A leucine on a loop of RecR, a bacterial recombination protein, gave this site its character: it lay against the framework of the nanobody, on the face that in a conventional antibody would meet a light chain.

The target sequence was: MAHLPNFIQKLIAELDKLPGIGPKTAARLAFDLLHRKEDMRAFAESLTEAYSQIHLCPKCFNLSDAGLCNICSNPNRDQQLICVVAHNQDIEAVEKTGKFHGTYHLLNGLLSPLEGVTPDRLKINELEKRIKEDGVKEIILALDQSLEGEATQTYLSKNLKKFPVKVSQLARGIPMGANIEYTDEITLSSALENRREI

The starting nanobody, 119 residues long, was: EVQLVESGGGLVQPGGSLRLSCAASGFTSDDYFDSWVRQAPGKGLEWVSYISDDGRRINYADSVKGRFTISRDNSKNTLYLQMNSLRAEDTASYYCARFDLGPYPTIVWGQGTLVTVSS

Structure prediction before any mutation:
Amino acid sequence: MAHLPNFIQKLIAELDKLPGIGPKTAARLAFDLLHRKEDMRAFAESLTEAYSQIHLCPKCFNLSDAGLCNICSNPNRDQQLICVVAHNQDIEAVEKTGKFHGTYHLLNGLLSPLEGVTPDRLKINELEKRIKEDGVKEIILALDQSLEGEATQTYLSKNLKKFPVKVSQLARGIPMGANIEYTDEITLSSALENRREI
Amino acid sequence: EVQLVESGGGLVQPGGSLRLSCAASGFTSDDYFDSWVRQAPGKGLEWVSYISDDGRRINYADSVKGRFTISRDNSKNTLYLQMNSLRAEDTASYYCARFDLGPYPTIVWGQGTLVTVSS
Repeated sequence: MAHLPNFIQKLIAELDKLPGIGPKTAARLAFDLLHRKEDMRAFAESLTEAYSQIHLCPKCFNLSDAGLCNICSNPNRDQQLICVVAHNQDIEAVEKTGKFHGTYHLLNGLLSPLEGVTPDRLKINELEKRIKEDGVKEIILALDQSLEGEATQTYLSKNLKKFPVKVSQLARGIPMGANIEYTDEITLSSALENRREI
Repeated sequence: EVQLVESGGGLVQPGGSLRLSCAASGFTSDDYFDSWVRQAPGKGLEWVSYISDDGRRINYADSVKGRFTISRDNSKNTLYLQMNSLRAEDTASYYCARFDLGPYPTIVWGQGTLVTVSS
């Protein structure tokens, strides 16, 4: 429809993908960048550098800048205790409690028929390998109390029974449908302390 | 060949009830969970409810909690959705879906059954 060159349309489309940026804002930002060529080049170089330097922690799959993340590489952390979470931001929420001294494992999503997410799309095989290699003794499932979270928890609790590992879930005190990220610190701390073996 | 076949849809007045059935055939895995998913006209998919293969884990979307009941009869390999206190916003195509959790996980969909809630 628009008579814009293809490269401009692609730039607008990429900006439109960002949360909080709609089509009108994406177009405004794109044209502003296109009129400031040196700033546009610096932006492109920064994105290229971030892309080339960003890594996933090979143990927990959280974002890191090299090798193991700061939590997985910390010798004061209990490597035999893993808190399984769906999203990066859930790690920060649990860390804020000051009550968890193990490590994390990021699934990078939840089971979902709507999104077509099956167990092979999640970091479950990697979790199983980690359980064996590190002699993991306890897994805490800290997943959403949504349909997706409960389905994933059910799958994991069944799938992990083949290992000599205790599987627990957070205690009920987190509202139904709430994400861990948006749960207040006191409620999340209580859910950790009163977690239930499943 | 694996197959899910829904039945029991139709026209119902607000406040009425319907029971949907989903007959499963051809499946060899016994590690799965079953779901009801609906799509209202002009809208996206909504995950309505699920039940585990042993029937011990059940959950519902908030929009239907207290009005809908999912169940299964493993001797007939059939999934049910009892829908009570139906409202106009429950008008949708209702699909059953099996989430096969075996060694090659996959999602199998039925073809859907239409429920219309209209006075």

Structures and outcomes here were all computed, so each verdict reflects a modelled interface and none comes from an experiment. Numbering runs sequentially along each chain, without an antibody scheme, and every residue mentioned from 111 upward belongs to the target.

That leucine, Leu114, was cupped by the binder's Val37, Leu45 and Trp47. CDR3 covered the surrounding target segment from Leu111 to Pro119, with Leu101 also reaching Tyr155. CDR1 and CDR2 faced the helix running from Leu147 to Lys158, where Asp31 and Asp53 formed salt bridges with the lysine. This design served as the first lead.

The first mutant combined Tyr50 to Asn with Leu101 to Asn, and it came out far behind in the prediction. Tyr50 had rested against the target's Leu147, Glu150 and Ala151, hydrogen bonding to the backbone of the last, while Leu101 had covered Pro119 and Tyr155. The mutant could not be placed reliably, perhaps because small amides left both surfaces poorly covered.

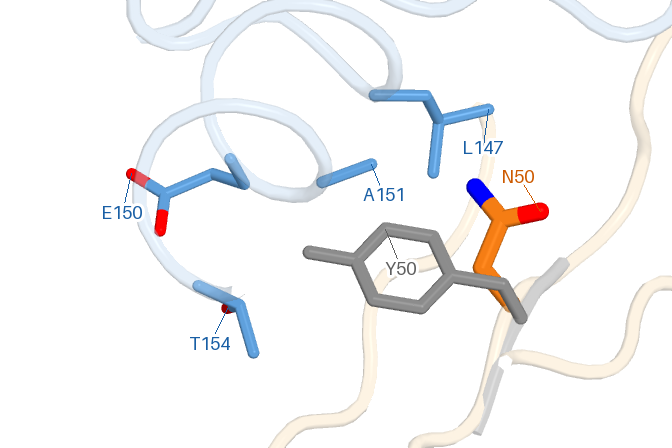
Tyr50 to Asn is overlaid on the earlier pose near Leu147, Glu150 and Ala151, with the old side chain gray, the new one orange and target residues blue. Only one of the repeated predictions is pictured each time, with dashes for its possible hydrogen bonds; a bond that most other predictions lack is treated as absent in the text.

Tyr50 to Pro with Ile107 to Phe was expected to give a much weaker binder. Ile107 had touched the target's Pro113, Gly116 and Thr118, but no dependable pose showed what Phe did there. Proline removed the ring at 50 and may have distorted the strand, although the two mutations could not be judged separately.

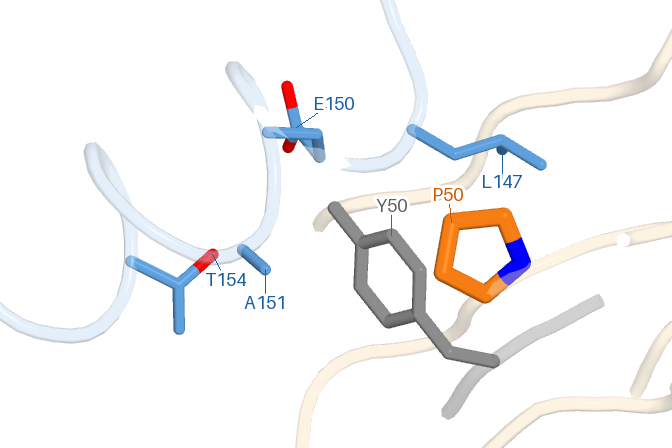
Tyr50 to Pro is shown with the target's Leu147, Glu150, Ala151 and Thr154.

Predicted affinity increased with Asn59 to Ile and Thr106 to Glu. Asn59 had met only Leu147 on the target helix, whereas Ile59 lay against Glu150 as well. Residue 106 merely grazed Thr118 in either form. A nonpolar side chain beside Leu147 was the likelier source of the gain, which came despite Tyr50 losing its Leu147 contact and its hydrogen bond to Ala151. Both mutations were carried forward into a new lead.

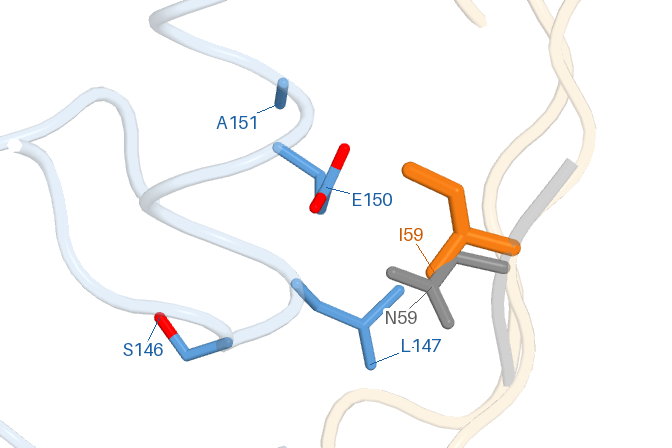
Asn59 to Ile is shown with the target's Ser146, Leu147, Glu150 and Ala151.

Leu101 to Glu, together with Glu106 to Thr, was predicted to weaken binding sharply. The model found no convincing arrangement for the complex. Threonine at 106 simply restored the starting residue, so suspicion fell mainly on Glu101, which put a charge where leucine had covered the rings of the target's Pro119 and Tyr155.

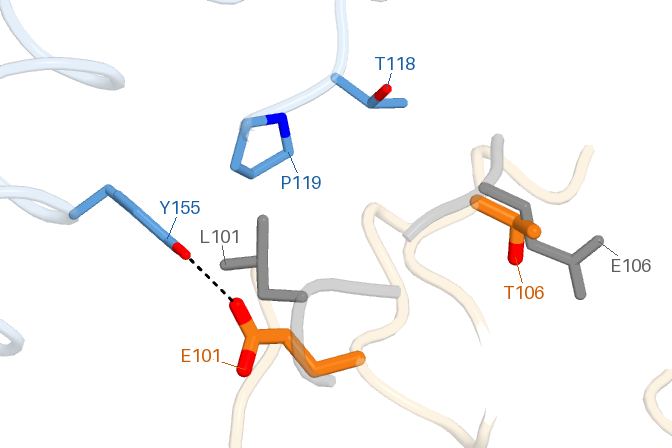
Leu101 to Glu and Glu106 to Thr are shown with the target's Thr118, Pro119 and Tyr155.

With Arg57 to Glu and Leu101 to Arg, the nanobody was far less likely to bind, by the model. In the current lead, Arg57 paired with the target's Glu150 and touched Thr154, though it also sat close to the like charge of Arg172. The mutant gave up that pairing and the leucine's nonpolar contacts at once, and its pose was too uncertain to show which mattered more.

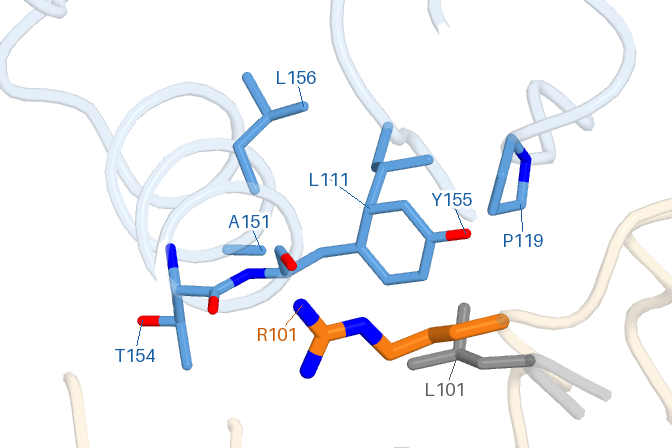
Leu101 to Arg is overlaid on the earlier pose near the target's Leu111, Pro119 and Tyr155.

Ile59 to Pro with Leu101 to Glu also fell far behind in the prediction. No trustworthy pose emerged. Proline may have disturbed the strand that held Ile59 against the target's Leu147 and Glu150, but Glu101 had already accompanied a similar loss without it.

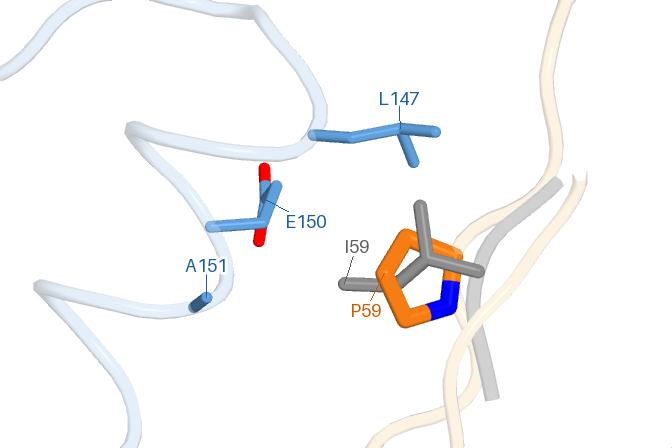
Ile59 to Pro is shown with the target's Leu147, Glu150 and Ala151.

Asp53 to Glu and Ile107 to Trp left predicted affinity about the same, and neither was adopted. The longer acid kept the salt bridge to the target's Lys158. Trp107 retained Pro113 and Gly116, traded Thr118 for Leu111 and Ser112, and hydrogen bonded to the backbone of Val117. Meanwhile the binder's Phe99 lost Ser112 and Pro113 and picked up Pro119, which Leu101 released. The large ring seemed mostly to redistribute contacts within CDR3.

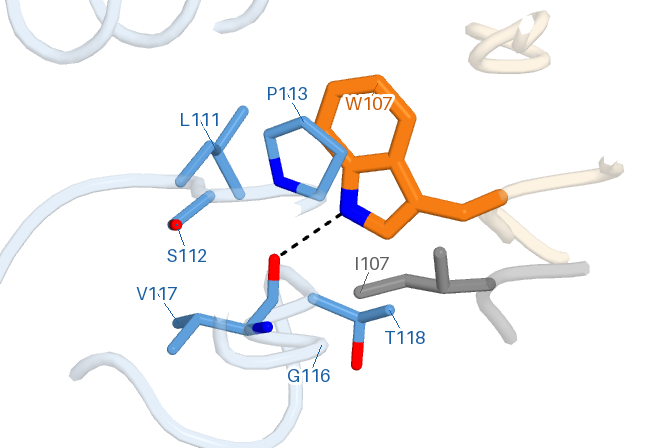
Ile107 to Trp is shown with the target's Leu111, Ser112, Pro113, Gly116, Val117 and Thr118.

Ile59 to Met with Leu101 to Asn was expected to make a weaker binder. Met59 kept the target's Leu147 and Glu150 and extended to Ser146 and Met176, while Asn101 held on to Tyr155 but lost Pro119. The wider reach at 59 may have been worth less than a nonpolar cover over that proline.

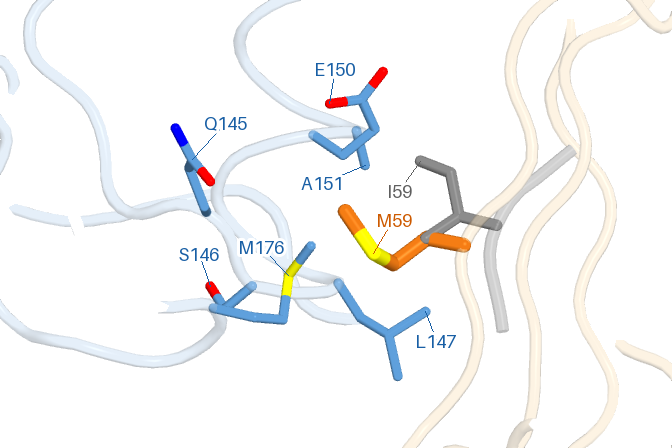
Ile59 to Met is shown with the target's Ser146, Leu147, Glu150 and Met176.

Arg57 to Lys and Phe99 to Leu came out ahead in the prediction. Lys57 preserved the salt bridge to Glu150 and the contact with Thr154, without arginine's close approach to the target's Arg172. At 99, the phenyl ring had lain against Leu111, Ser112 and Pro113, whereas leucine touched Leu111 and Thr118. The binder's Phe33 also gained Thr154, and Tyr50 regained Leu147 and hydrogen bonded to the backbone of Glu150. Reduced repulsion and a better seat on the helix could both have helped. This mutant became the current lead, with both mutations kept.

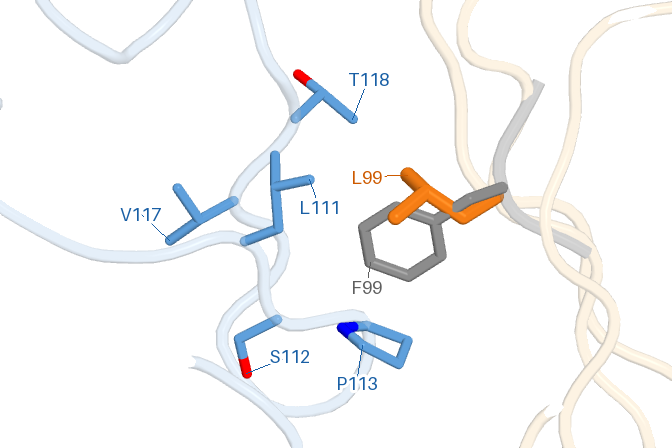
Phe99 to Leu is shown with the target's Leu111, Ser112, Pro113 and Thr118.

Predicted affinity decreased steeply with Leu99 to Gln and Leu101 to Lys. Between them, the leucines had covered the target's Leu111, Thr118, Pro119 and Tyr155. Flexible polar side chains probably suited that largely nonpolar surface poorly, though the model offered no reliable pose to inspect.

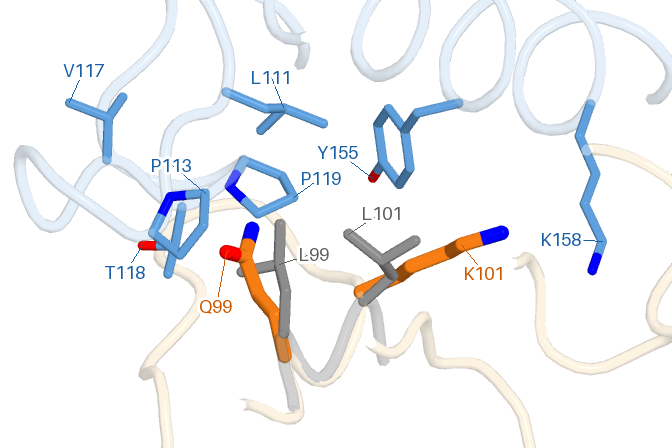
Leu99 to Gln and Leu101 to Lys are overlaid on the earlier pose near the target's Leu111, Thr118, Pro119 and Tyr155.

Ile59 to Tyr and Leu101 to Glu made binding much less likely, by the model. Tyr59 kept the target's Glu150 but lost Leu147, and Glu101 made no consistent contact. The whole nanobody shifted, breaking the salt bridge from Lys57 and separating Phe33 from Thr154 and Leu99 from Leu111. Glu101 had now accompanied a large loss with three different partners, strengthening the case against an acid there.

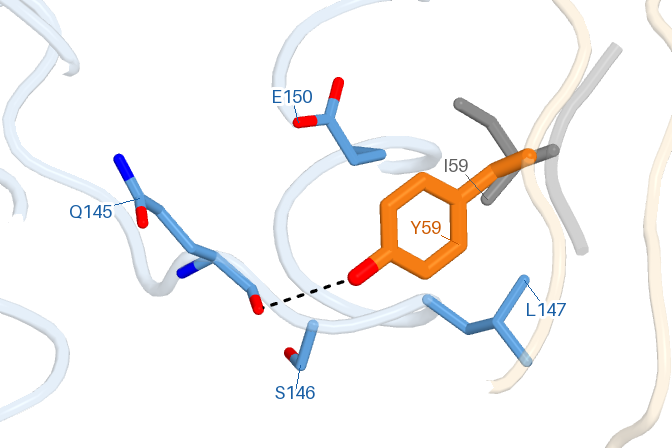
Ile59 to Tyr is shown with the target's Ser146, Leu147 and Glu150.

Ile59 to Leu with Ile107 to Met was predicted to weaken binding greatly. Leu59 touched the target's Leu147 and Glu150 just as isoleucine had, while Met107 kept Pro113 but let go of Gly116 and Thr118. The thinner coverage of the loop pointed toward 107, but the contacts did not fully explain so large a drop from such mild mutations.

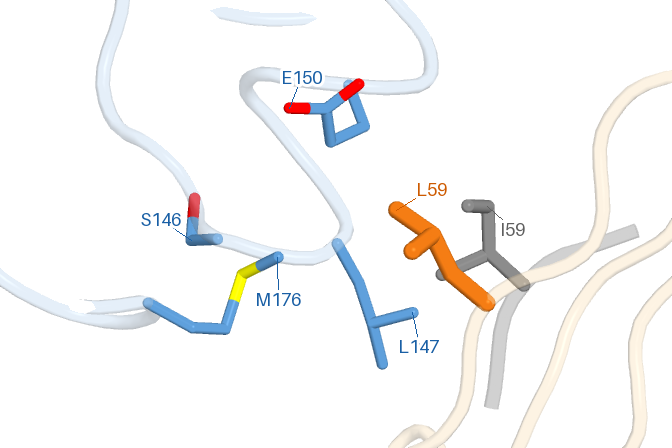
Ile59 to Leu is shown with the target's Ser146, Leu147, Glu150 and Met176.

The mutant carrying Ser35 to Thr and Leu99 to Gly finished far behind in the prediction. Residue 35 only brushed the target's Pro113 before and after. Glycine had no side chain to replace leucine against Leu111 and Thr118, and may also have loosened CDR3. Contacts with the helix suffered too, as Phe33 left Ala151 and Thr154, and Tyr50 left Leu147.

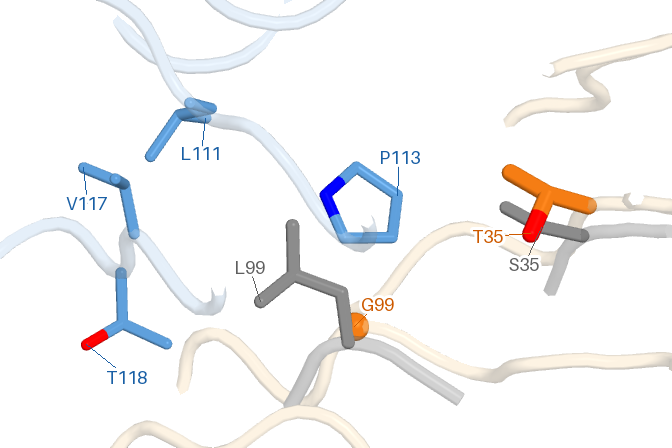
Leu99 to Gly and Ser35 to Thr are shown with the target's Leu111, Pro113, Val117 and Thr118.

A much weaker binder was expected from Phe33 to Leu and Leu101 to Ile. Leu33 kept the target's Ala151 but no longer reached Thr154, which gained a hydrogen bond from Tyr50. Ile101 still touched Pro119 and Tyr155. These small changes hardly accounted for the result; the lost ring at 33 or the different branching at 101 may have mattered.

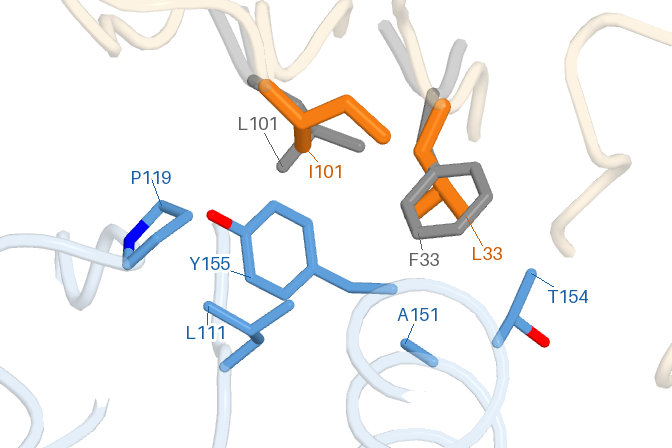
Phe33 to Leu and Leu101 to Ile are shown with the target's Pro119, Ala151, Thr154 and Tyr155.

Lys57 to Asp with Glu106 to Tyr came out level in the prediction, so the current lead stayed. Asp57 still touched Thr154 but switched the salt bridge from the target's Glu150 to Lys158, while the binder's Asp31 lost its own bridge to that lysine. Tyr106, like the glutamate, scarcely met Thr118. Position 57 apparently could carry either charge because an opposite one lay within reach on each side.

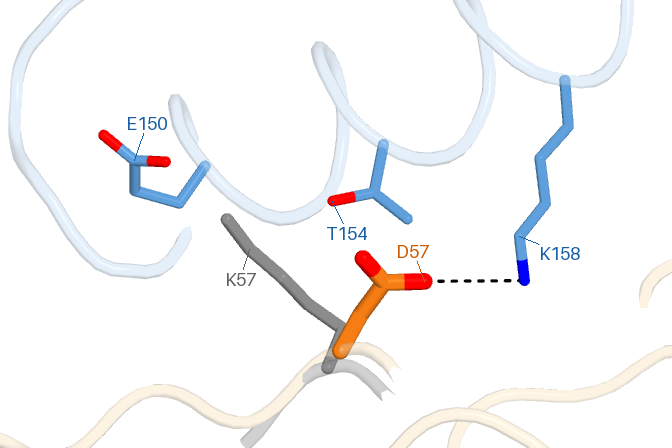
Lys57 to Asp is shown with the target's Glu150, Thr154 and Lys158.

Leu99 to His and Glu106 to Thr were predicted to strengthen binding. His99 gave up the target's Leu111, kept Thr118, added Ser112 and Pro113, and hydrogen bonded to the backbone of Val117. Thr106 remained at the margin. The binder's Trp47 gained Ala151, although Phe33 lost Ala151 and Thr154, and Tyr50 lost Leu147. A compact ring able both to pack and to hydrogen bond plausibly suited this loop, though it was not tested alone. Both mutations passed into the new lead.

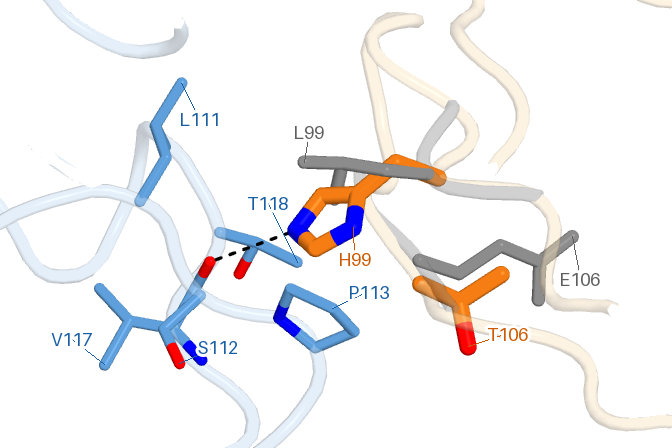
Leu99 to His and Glu106 to Thr are shown with the target's Ser112, Pro113, Val117 and Thr118.

His99 to Val with Ile107 to Ala caused a large decrease in predicted affinity. Val99 retained only the target's Pro113 and could not supply the side-chain hydrogen bond to Val117. Ala107 no longer held Gly116 or Thr118. Phe33 gained a contact with Pro113, but that apparently did little to offset shrinking two side chains on the same loop.

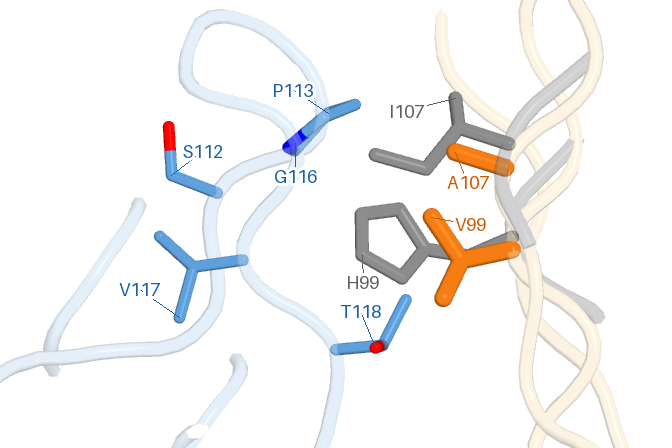
His99 to Val and Ile107 to Ala are shown with the target's Ser112, Pro113, Gly116, Val117 and Thr118.

Ser35 to Thr and Ile59 to Thr left the nanobody far less likely to bind, by the model, and without a dependable pose. Threonine at 59 offered less nonpolar surface to the target's Leu147 and Glu150. However, Thr35 had appeared in an earlier large loss, and its added methyl near Pro113 could not be ruled out.

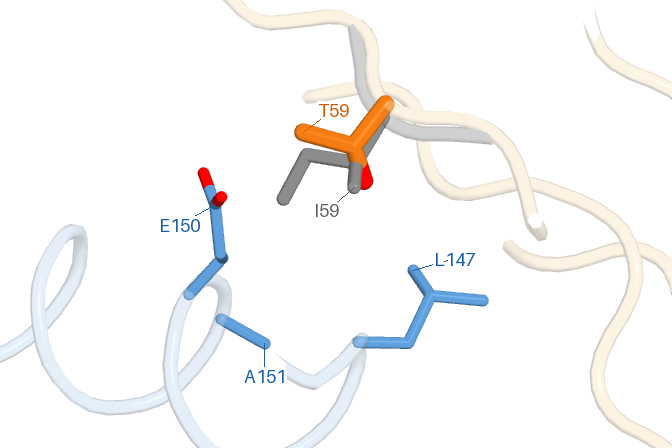
Ile59 to Thr is overlaid on the earlier pose near the target's Leu147, Glu150 and Ala151.

The best design overall was the lead that introduced His99. It differed from the start by Arg57 to Lys, Asn59 to Ile and Phe99 to His, with position 106 back at threonine. It came out far ahead of the start in the prediction, with a confidently modelled interface.

Its sequence was: EVQLVESGGGLVQPGGSLRLSCAASGFTSDDYFDSWVRQAPGKGLEWVSYISDDGRKIIYADSVKGRFTISRDNSKNTLYLQMNSLRAEDTASYYCARHDLGPYPTIVWGQGTLVTVSS

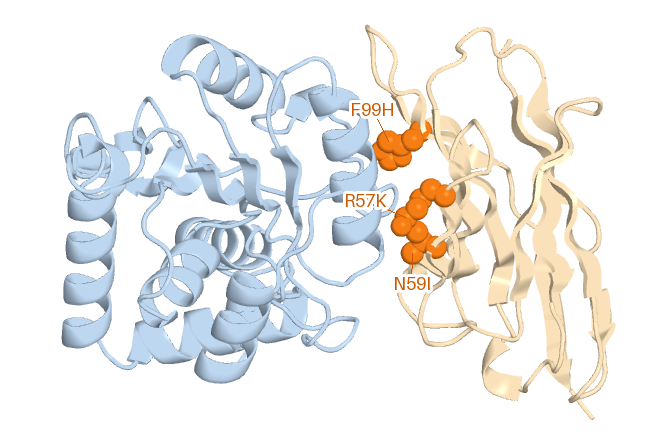
The final complex is shown with the target pale blue, the binder pale orange and the side chains that differ from the start as orange spheres.

For this target, the predictions favored close coverage of the loop around Leu114, supported by contacts along the neighboring helix. The binder's Val37, Leu45 and Trp47 enclosed that leucine and Trp109 met Pro113, although none was varied. In CDR3, the favored set was histidine at 99 to reach the Val117 backbone, leucine at 101 over Pro119 and Tyr155, and a substantial nonpolar residue at 107, where isoleucine served and tryptophan appeared tolerated. Position 106 seemed to matter little.

Along the helix, the predictions favored keeping Tyr50 against Ala151, isoleucine at 59 against Leu147 and Glu150, and acids such as Asp31 and Asp53 near Lys158. Position 57 did well with lysine facing Glu150, and aspartate facing Lys158 was comparable. Since every mutant carried two mutations, these preferences remained inferences. The changes to avoid, by the model, were small side chains at 99 or 107, proline at 50 or 59, threonine at 35, and above all replacement of Leu101, which accompanied a predicted loss every time it was tried.